User: Picture a patch where a short helix, a few strands and a loop meet, greasy in places and charged in others. That is what this nanobody covers on a fimbrial protein from Escherichia coli. Here are the two starting sequences, numbered sequentially along each chain rather than by an antibody scheme.
Target: MKKVYVFFILLLCSHACTADIPTEISKDLTVRVNILEPPCILKSITSDVSFGEFSMVDVISGKVVKDVTLGFQNCYTTNNINITFSGQDLSSKDNGLIVKNQDGSPSGILIKLLYSKDGSEIDLSKGYNIEAKKSVITNVMKAKVLPIYDNLVNYRSGDFKSSLGLTIQYN
Starting binder: QVQLQESGGGLVQAGGSLRLSCKASGISSGIRFRTWYRQAPGKERELVALIFRNGQPFTVDSVKGRFTISRDNVQNTVYLEMNNLKPEDTAVYYCNARILRGYDSYWGQGTQVTVSS

Predicted structure:
């Protein structure tokens, strides 16, 4: 009589999902299966934010804003989702993303992340907490382009890129 | 803590002039730039003019040549000289200040400008 242990869910079937159990398995076999609930996972994120074309007037007027949406699933057993921020463009001094021209020089604009509910700044050095314990979570931040110039001469709009790393911890 | 007080609005005939003032108080870190916005009934608030910390002014095309922004740093006051006023300039005019520390801004309560034909 051979003991059969089923320890893994079928998602690991890439090793031998059809590698068969011999047809000679006895009817006396006792099988115990523990099915784990699916973990809380990130299902979607706005991974590319394009602000399009904008002018200095648009930036000063606060019109250059885009949503950053995070979608999570299966978060019933998770208490909190903590997001921490990192990257070369992150400025802790300015609490924002430094934006560079195509040639790598400073553009004189900054991107801040804001809470969608009240428009207040997210402290990028402390991170961002989402209360969970729901099957589906949709969370929206706002990304806003702001000027950092003390004069008009150094302002440049147009093609620029910046990046931000997110580290997500489920608790 | 930052407070802005507008004054100088009122009723004026088309072709007339007004001078708006915006006095700032409670600023500990200085001002990055000062702006004038306006909002006509049923319209979105729009930029009119700004003055940078270095004194460089800017006005939008629709008022260029008619409106002039200036300031008095001793009085912490920004002015908007409005000449050759037109009925379409009728709006509530707001001043705004963006401070050096951070990127938040502060708003005044607004002053009404009404231009009669």
């Amino acid at each position: 009589m051979k003991k059969v242990y089923v320890f893994f869910i079928l998602l690991l079937c890439s090793h031998a999902c059809t590698a068969d159990i011999p047809t000679e398995i006895s009817k006396d076999l006792t099988v115990r299966v523990n099915i784990l609930e699916p973990p809380c996972i990130l299902k979607s994120i706005t991974s590319d934010v394009s602000f399009g074309e904008f002018s200095m007037v648009d930036v000063i007027s606060g019109k250059v804003v885009k949503d950053v949406t995070l979608g999570f699933q299966n978060c019933y057993t998770t208490n909190n989702i903590n997001i921490t921020f990192s990257g070369q463009d992150l400025s802790s001094k300015d609490n924002g993303l430094i934006v560079k021209n195509q040639d790598g020089s400073p553009s004189g604009i900054l991107i801040k992340l804001l809470y969608s509910k009240d428009g207040s700044e997210i402290d990028l050095s402390k991170g961002y907490n989402i209360e969970a314990k729901k099957s589906v979570i949709t969370n929206v931040m706002k990304a806003k382009v702001l000027p950092i110039y003390d004069n008009l001469v150094n302002y440049r709009s147009g093609d620029f890129k910046s990046s931000l790393g997110l580290t997500i911890q489920y608790n | 803590q930052v407070q802005l007080q507008e004054s100088g609005g009122g009723l004026v005939q088309a072709g007339g002039s007004l001078r708006l003032s915006c006095k700032a108080s409670g600023i500990s870190s200085g001002i990055r730039f000062r702006t004038w916005y306006r909002q006509a009934p049923g319209k979105e608030r729009e930029l009119v003019a700004l003055i940078f910390r270095n004194g460089q002014p800017f006005t939008v095309d629709s008022v260029k040549g008619r409106f002039t922004i200036s300031r008095d740093n001793v009085q912490n006051t920004v002015y908007l000289e409005m000449n050759n006023l037109k009925p379409e300039d009728t709006a509530v005019y707001y001043c705004n200040a963006r401070i050096l520390r951070g990127y938040d801004s502060y708003w005044g309560q607004g002053t009404q400008v009404t231009v009669s034909s």
Which parts of the surface does the binder touch?

Expert: On the target, Val57, Ile60 and Ser61 form the helical part, Leu110, Lys112 and Leu146 lie on strands, and Pro147 to Leu152 run from a strand end through a loop into a helix. On the binder, Phe33, Leu47, Leu50 and Phe58 cover the greasy helix, Phe52 and Asn54 lie along the loop, and Tyr103 in CDR3 rests on the strands. Everything here is computed, not measured: a model predicts the structures, and its own score for the interface stands in for binding.

User: Tyr103 packs against Leu110, Lys112, Leu146 and Ile148. Gln56 in CDR2 hydrogen-bonds through its side chain to the backbone of Leu152, and Ile99 in CDR3 has no steady contact. I'm thinking about valine in place of Tyr103, serine in place of Gln56 and glutamate in place of Ile99, all together. Worth it?

Expert: Probably, yes. A gain in binding is predicted, so this variant becomes the baseline. The binder shifts on the target: Val103 now packs on Leu114 and Glu121, and Arg98 reaches the backbone of Ile60. Ser56 and Glu99 make no steady contact. With three mutations and a moved pose, the gain can't be assigned to any one of them.

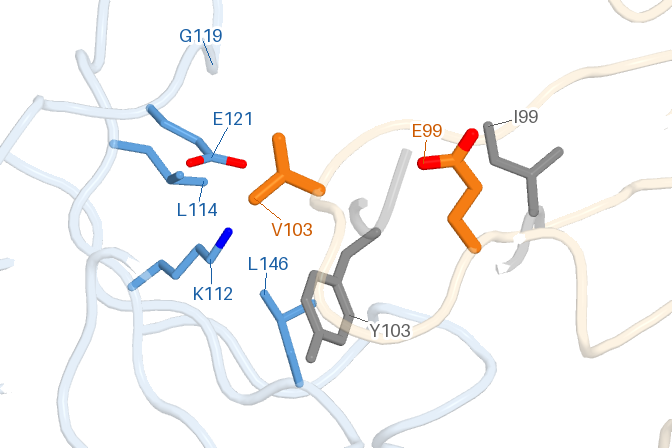
Valine in place of Tyr103 and glutamate in place of Ile99, with the old binder laid onto the new pose: old side chains gray, new ones orange, target residues Lys112, Leu114, Gly119, Glu121 and Leu146 blue. Each close-up shows one of several predicted models, with close polar atoms joined by dashes; the discussion ignores those that don't recur across predictions.

User: In that baseline, CDR3 does a lot. Arg98 hydrogen-bonds to the backbone of Ile60, close to the like-charged Lys144. Leu100 packs on Pro147, Ile148, Tyr149 and Asp150. Arg101 forms a salt bridge with Asp94, packs on Leu110 and Ile148, and pairs through its backbone with Lys112 and Pro147. Is it true that lysine in place of Arg98, proline in place of Leu100 and threonine in place of Arg101 would together leave binding to the target unaffected?

Expert: No, binding would drop, and by a large margin in the prediction. The model finds no placement it trusts, so there are no new contacts to read. All three residues touch the target in the baseline, and the result doesn't say which loss matters most.

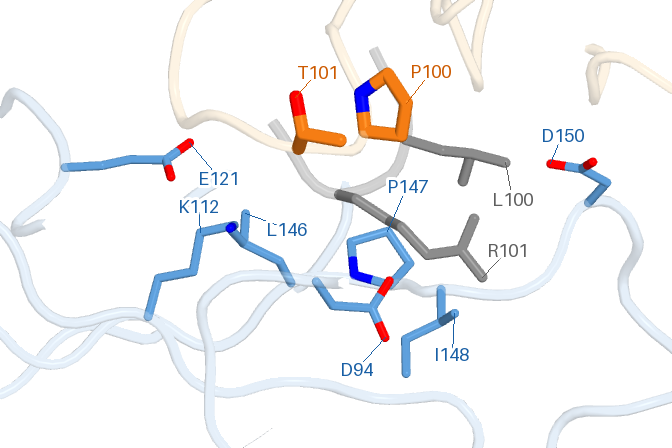
Threonine in place of Arg101 and proline in place of Leu100, near target residues Asp94, Lys112, Glu121, Leu146, Pro147, Ile148 and Asp150.

User: Back to the baseline, then. Arg32 in CDR1 forms a salt bridge with Asp150, Leu100 covers the Pro147 to Asp150 stretch, and Gly102 only grazes Glu121 and Leu146. Will the target be bound less tightly after glycine in place of Arg32, serine in place of Leu100 and proline in place of Gly102?

Expert: Yes, much less tightly, by the model's estimate. Again the pose is too uncertain to interpret. Small, polar serine is probably a poor stand-in for leucine on a greasy stretch, but the other two mutations could be to blame as well.

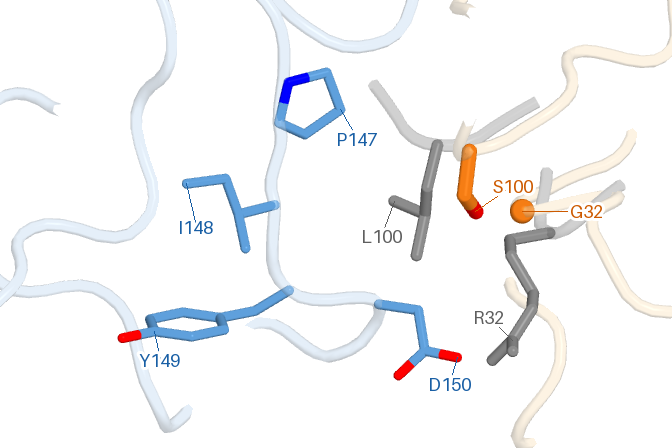
Serine in place of Leu100 and glycine in place of Arg32, laid onto the earlier design's pose, near target residues Pro147, Ile148, Tyr149 and Asp150.

User: What about Leu100 alone, with its packing on Pro147, Ile148, Tyr149 and Asp150? Does valine there leave the binding affinity of the binder intact?

Expert: Yes, predicted affinity is essentially intact, and the baseline stays as it is. Val100 keeps Ile148 and Asp150 but lets go of Pro147 and Tyr149, while Val103 picks up Leu146. Valine is shorter but still greasy, which probably explains why it is tolerated.

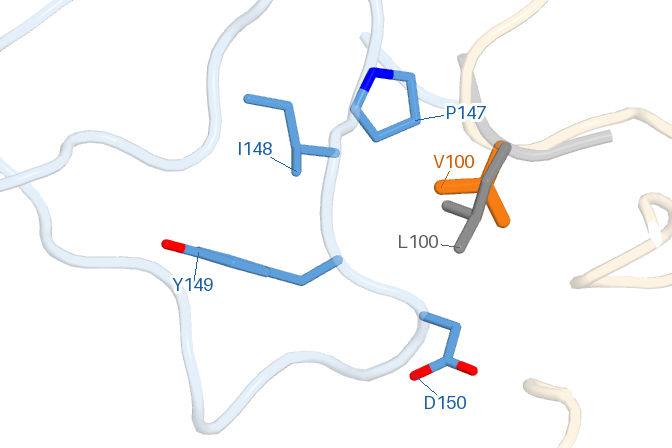
Valine in place of Leu100, near target residues Pro147, Ile148, Tyr149 and Asp150.

User: Now Arg101, with its salt bridge to Asp94, its packing on Leu110 and Ile148, and its backbone bonds to Lys112 and Pro147. I'm thinking about phenylalanine there. Worth it?

Expert: Probably not; binding is predicted to fall. The model no longer commits to a pose, so the ring's surroundings are unknown. Phenylalanine is bulky and uncharged, and either property could be the trouble.

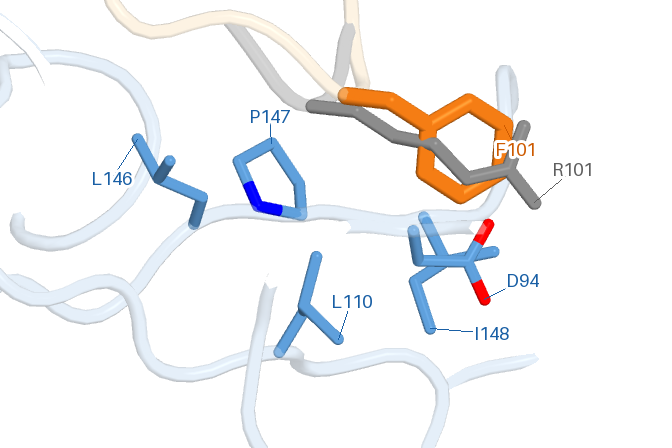
Phenylalanine in place of Arg101, near target residues Asp94, Leu110, Leu146, Pro147 and Ile148.

User: Then take the side chain away altogether. Is it true that glycine in place of Arg101, giving up the Asp94 salt bridge and the packing on Leu110 and Ile148, would leave binding to the target unaffected?

Expert: Yes, essentially unaffected, according to the prediction. Gly101 keeps both backbone hydrogen bonds, to Lys112 and Pro147. Elsewhere, Leu50 moves its packing from Val57 to Ile60, and Tyr37 packs on Ser61. Since glycine also lacks the charge, the trouble with phenylalanine is more likely its bulk.

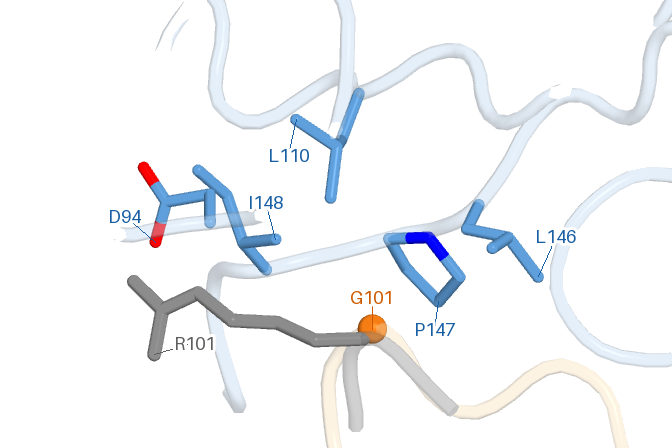
Glycine in place of Arg101, near target residues Asp94, Leu110, Leu146, Pro147 and Ile148.

User: One more at that position, where the baseline still has arginine bridging to Asp94 and packing on Leu110 and Ile148. Will the target be bound less tightly after tryptophan in place of Arg101?

Expert: Yes, far less tightly, as modelled. No reliable pose emerges here either. Tryptophan has an even larger ring system than phenylalanine, so excess bulk remains the likelier explanation.

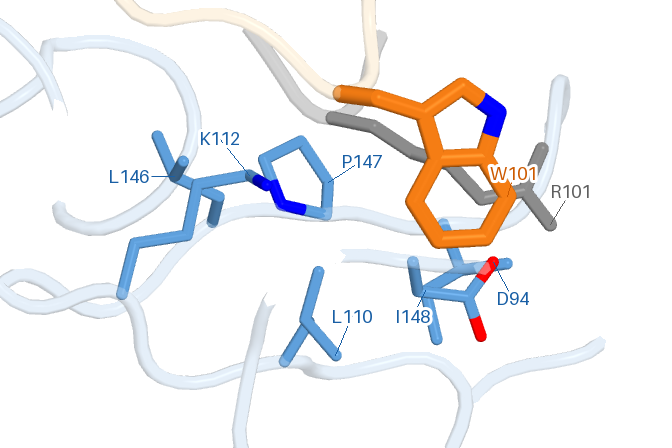
Tryptophan in place of Arg101, near target residues Asp94, Leu110, Lys112, Leu146, Pro147 and Ile148.

User: Arg98 hydrogen-bonds to the backbone of Ile60 but sits close to Lys144, another positive charge. Does tyrosine in place of Arg98 leave the binding affinity of the binder intact?

Expert: Yes, the expected affinity is about the same, so arginine stays in the baseline. The pose shifts: Tyr98 packs on Leu146 and Pro147, and Tyr37 bonds to the backbone of Ile60, while Arg32 loses its salt bridge with Asp150. An aromatic ring suits greasy neighbors, which may offset what is lost.

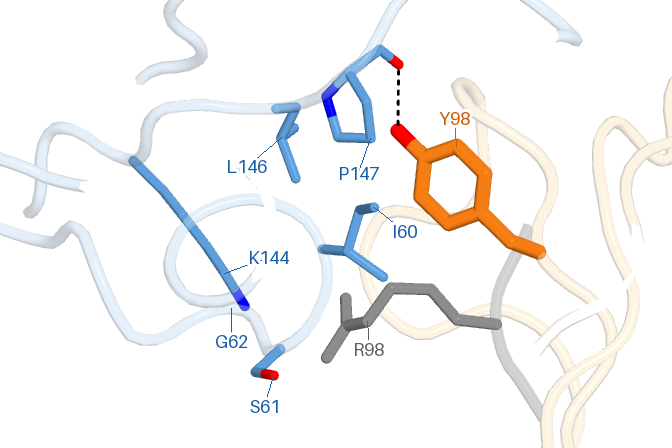
Tyrosine in place of Arg98, near target residues Ile60, Ser61, Gly62, Lys144, Leu146 and Pro147.

User: Over to CDR2, where Leu50 packs on Val57 of the target's helix. I'm thinking about arginine in place of Leu50. Worth it?

Expert: Probably not; binding is predicted to fall a long way. The model can't settle on a pose. The likely reason is that a long, charged side chain is a poor match for the greasy surface around Val57.

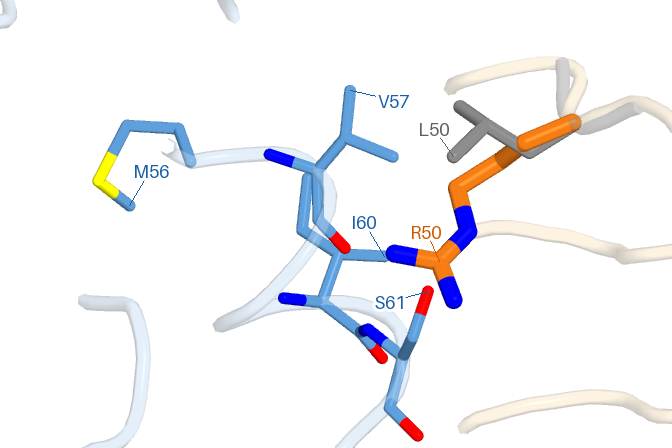
Arginine in place of Leu50, laid onto the earlier design's pose, near target residues Met56, Val57, Ile60 and Ser61.

User: Gly102 has no side chain and only brushes Glu121 and Leu146. Is it true that alanine in place of Gly102 would leave binding to the target unaffected?

Expert: No, binding would rise, and the predicted gain is large. Alanine joins the baseline, alongside Ser56, Glu99 and Val103. Ala102 itself just skims Leu146. Around it, Val103 gains a backbone hydrogen bond to Lys144 and Tyr37 packs on Ser61, while Leu100 gives up Pro147. These changes seem too modest to explain so large a gain.

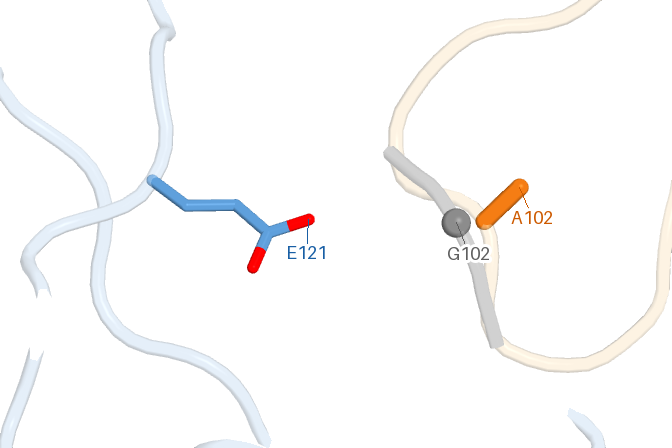
Alanine in place of Gly102, near target residue Glu121.

User: With that baseline, Arg32 still bridges to Asp150, Phe33 packs on Ile60, Pro147 and Asp150, and Leu100 packs on Ile148, Tyr149 and Asp150. Will the target be bound less tightly after leucine in place of Arg32, histidine in place of Phe33 and arginine in place of Leu100?

Expert: Yes, less tightly, the model suggests. Arg100 takes over a salt bridge with Asp150 and Leu32 packs on Pro147 and Asp150, but His33 keeps only Ile60. Arg98 also loses its bond to the backbone of Ile60. The three mutations can't be told apart here.

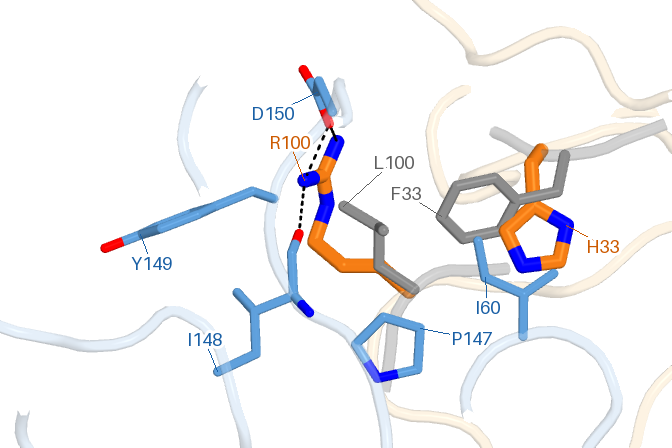
Histidine in place of Phe33 and arginine in place of Leu100, near target residues Ile60, Pro147, Ile148, Tyr149 and Asp150.

User: A smaller change: Arg53 in CDR2 makes only a glancing contact with Asp150. Does lysine in place of Arg53 leave the binding affinity of the binder intact?

Expert: Yes, affinity is predicted to hold, with no real difference from the baseline. Lys53 makes no steady contact. The positive charge is kept and there was little contact to lose, so a flat result makes sense.

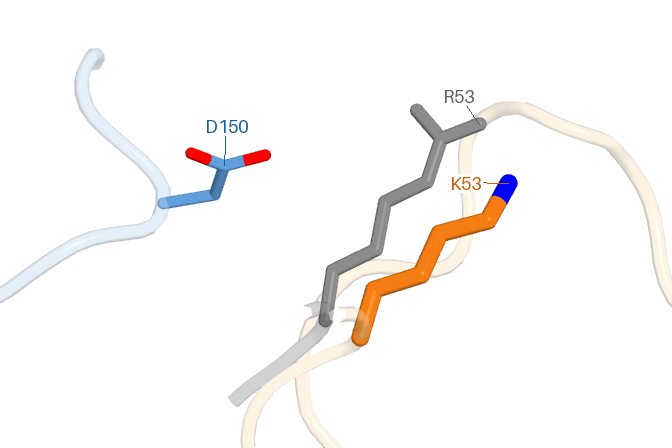
Lysine in place of Arg53, near target residue Asp150.

User: Let me separate out one piece of that earlier trio. Leu100 packs on Ile148, Tyr149 and Asp150, and I'm thinking about arginine there, with Arg32 and Phe33 left alone. Worth it?

Expert: Probably not; binding is predicted to fall sharply. So this mutation is enough to do harm without the other two. Arg100 again forms a salt bridge with Asp150, but Arg98 loses Ile60's backbone and Phe33 loses Asp150. The new charge pair apparently doesn't repay the greasy packing that leucine provides.

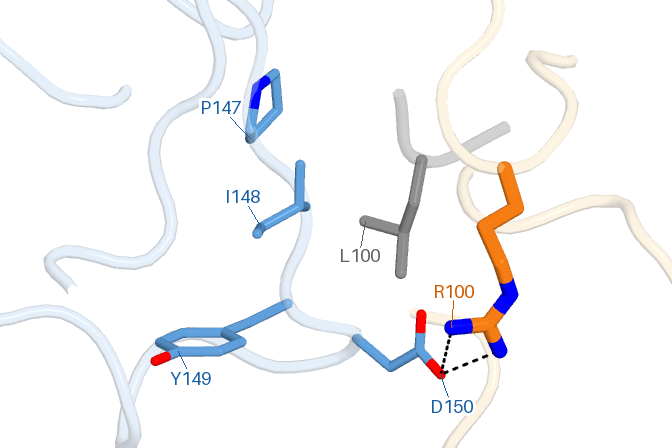
Arginine in place of Leu100, near target residues Pro147, Ile148, Tyr149 and Asp150.

User: Glycine in place of Arg101 came up before Ala102 was in the baseline. Arg101 still has its salt bridge with Asp94, its packing on Leu110 and Ile148, and its backbone bonds to Lys112 and Pro147. Is it true that glycine would leave binding to the target unaffected now?

Expert: No, binding would drop this time, in the model's view. Gly101 keeps the same two backbone bonds and loses the same side-chain contacts as before. Losing the charge opposite Asp94 may cost more in this background, but the contacts don't show why the two results differ.

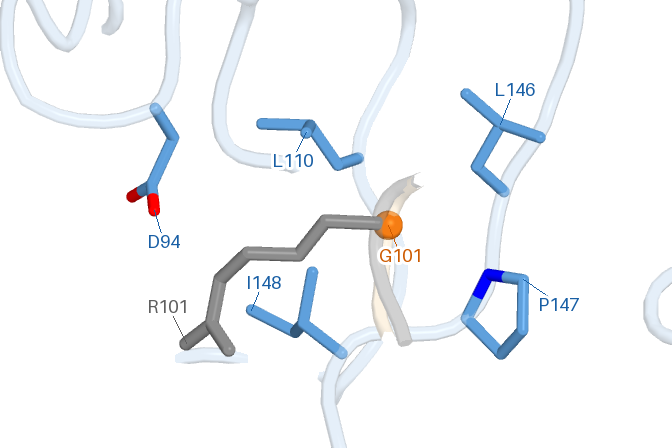
Glycine in place of Arg101 in the baseline with Ala102, near target residues Asp94, Leu110, Leu146, Pro147 and Ile148.

User: Phe52 in CDR2 packs on Ile60 and Leu152. Will the target be bound less tightly after valine in place of Phe52?

Expert: No, more tightly, on the model's prediction, so Val52 is added to the baseline. That is surprising from the contacts alone, because Val52 merely grazes Asp150 and the packing on Ile60 and Leu152 is gone. Perhaps the large ring was not well suited to this spot, but the contacts don't settle it.

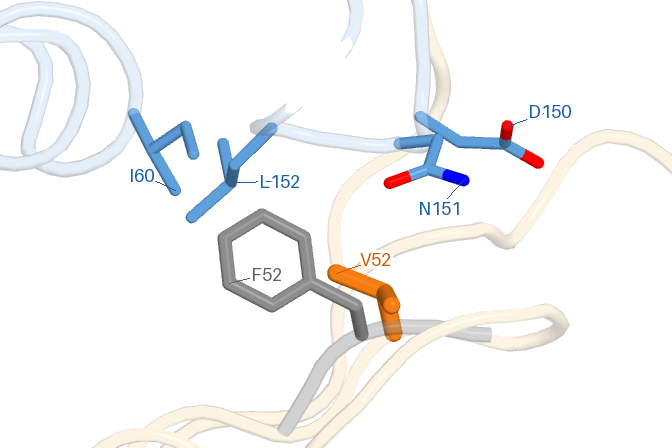
Valine in place of Phe52, near target residues Ile60, Asp150, Asn151 and Leu152.

User: Finally, Val103 packs on Leu114 and Glu121 and bonds through its backbone to Lys144. Does putting tyrosine back in place of Val103 leave the binding affinity of the binder intact?

Expert: No, affinity drops, and the predicted loss is large. The model has no firm pose to offer. Tyrosine is much larger than valine, so it probably doesn't fit the place valine occupies in this pose.

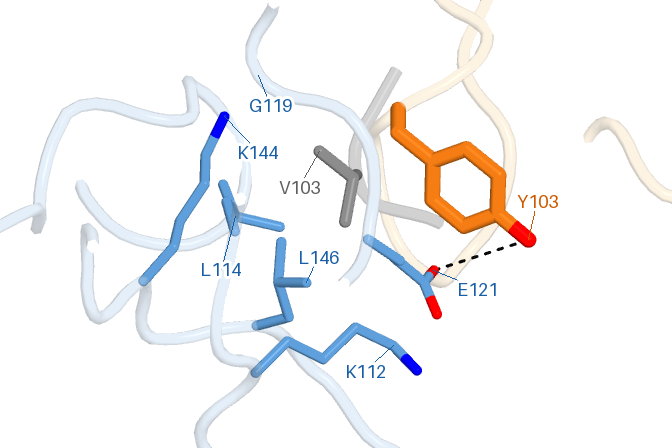
Tyrosine in place of Val103, near target residues Lys112, Leu114, Gly119, Glu121, Lys144 and Leu146.

User: Which variant comes out on top, then?

Expert: The baseline with Val52, Ser56, Glu99, Ala102 and Val103. It is predicted to bind far better than the starting design, with a confident modelled interface, though whether it really binds is unknown.
Final binder: QVQLQESGGGLVQAGGSLRLSCKASGISSGIRFRTWYRQAPGKERELVALIVRNGSPFTVDSVKGRFTISRDNVQNTVYLEMNNLKPEDTAVYYCNARELRAVDSYWGQGTQVTVSS

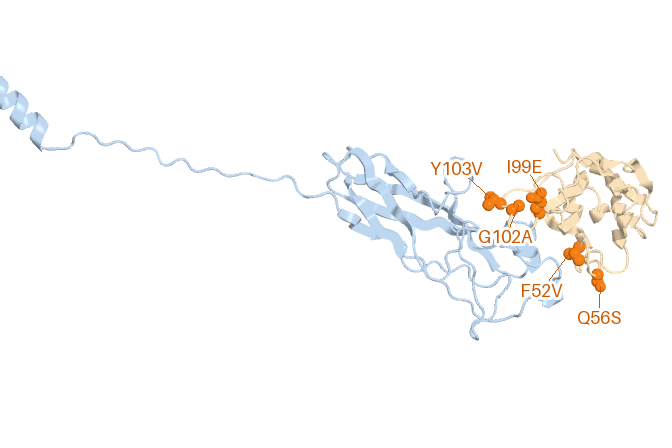
The whole final complex, with the target in pale blue, the binder in pale orange and the side chains that differ from the start as orange spheres.

User: So what does this target want from a binder?

Expert: The predictions favor a CDR3 that lies along the strands and the loop after them. Position 100 needs a greasy side chain: leucine and valine score alike, while arginine alone costs a lot despite its salt bridge with Asp150. Position 101 does best with arginine, facing Asp94. Glycine is tolerated there in one background but not in the other, and phenylalanine and tryptophan are best avoided. Position 102 favors alanine over glycine. Position 103 favors small, greasy valine over tyrosine in the final pose. Position 98 accepts arginine or tyrosine.

In CDR2, position 50 wants a greasy residue against the target's helix, not a charge. Position 52 prefers valine to phenylalanine, and position 53 hardly distinguishes arginine from lysine.

Some positions stay open. Arg32 pairs with Asp150 and Phe33 packs on Ile60 and Pro147, which looks useful, but both were changed only in company. The same goes for Ser56 and Glu99, whose own share of the first gain is unknown. The broad advice is to keep greasy side chains on the greasy patches, avoid large rings at 101 and 103, and not to assume that a new salt bridge makes up for lost packing.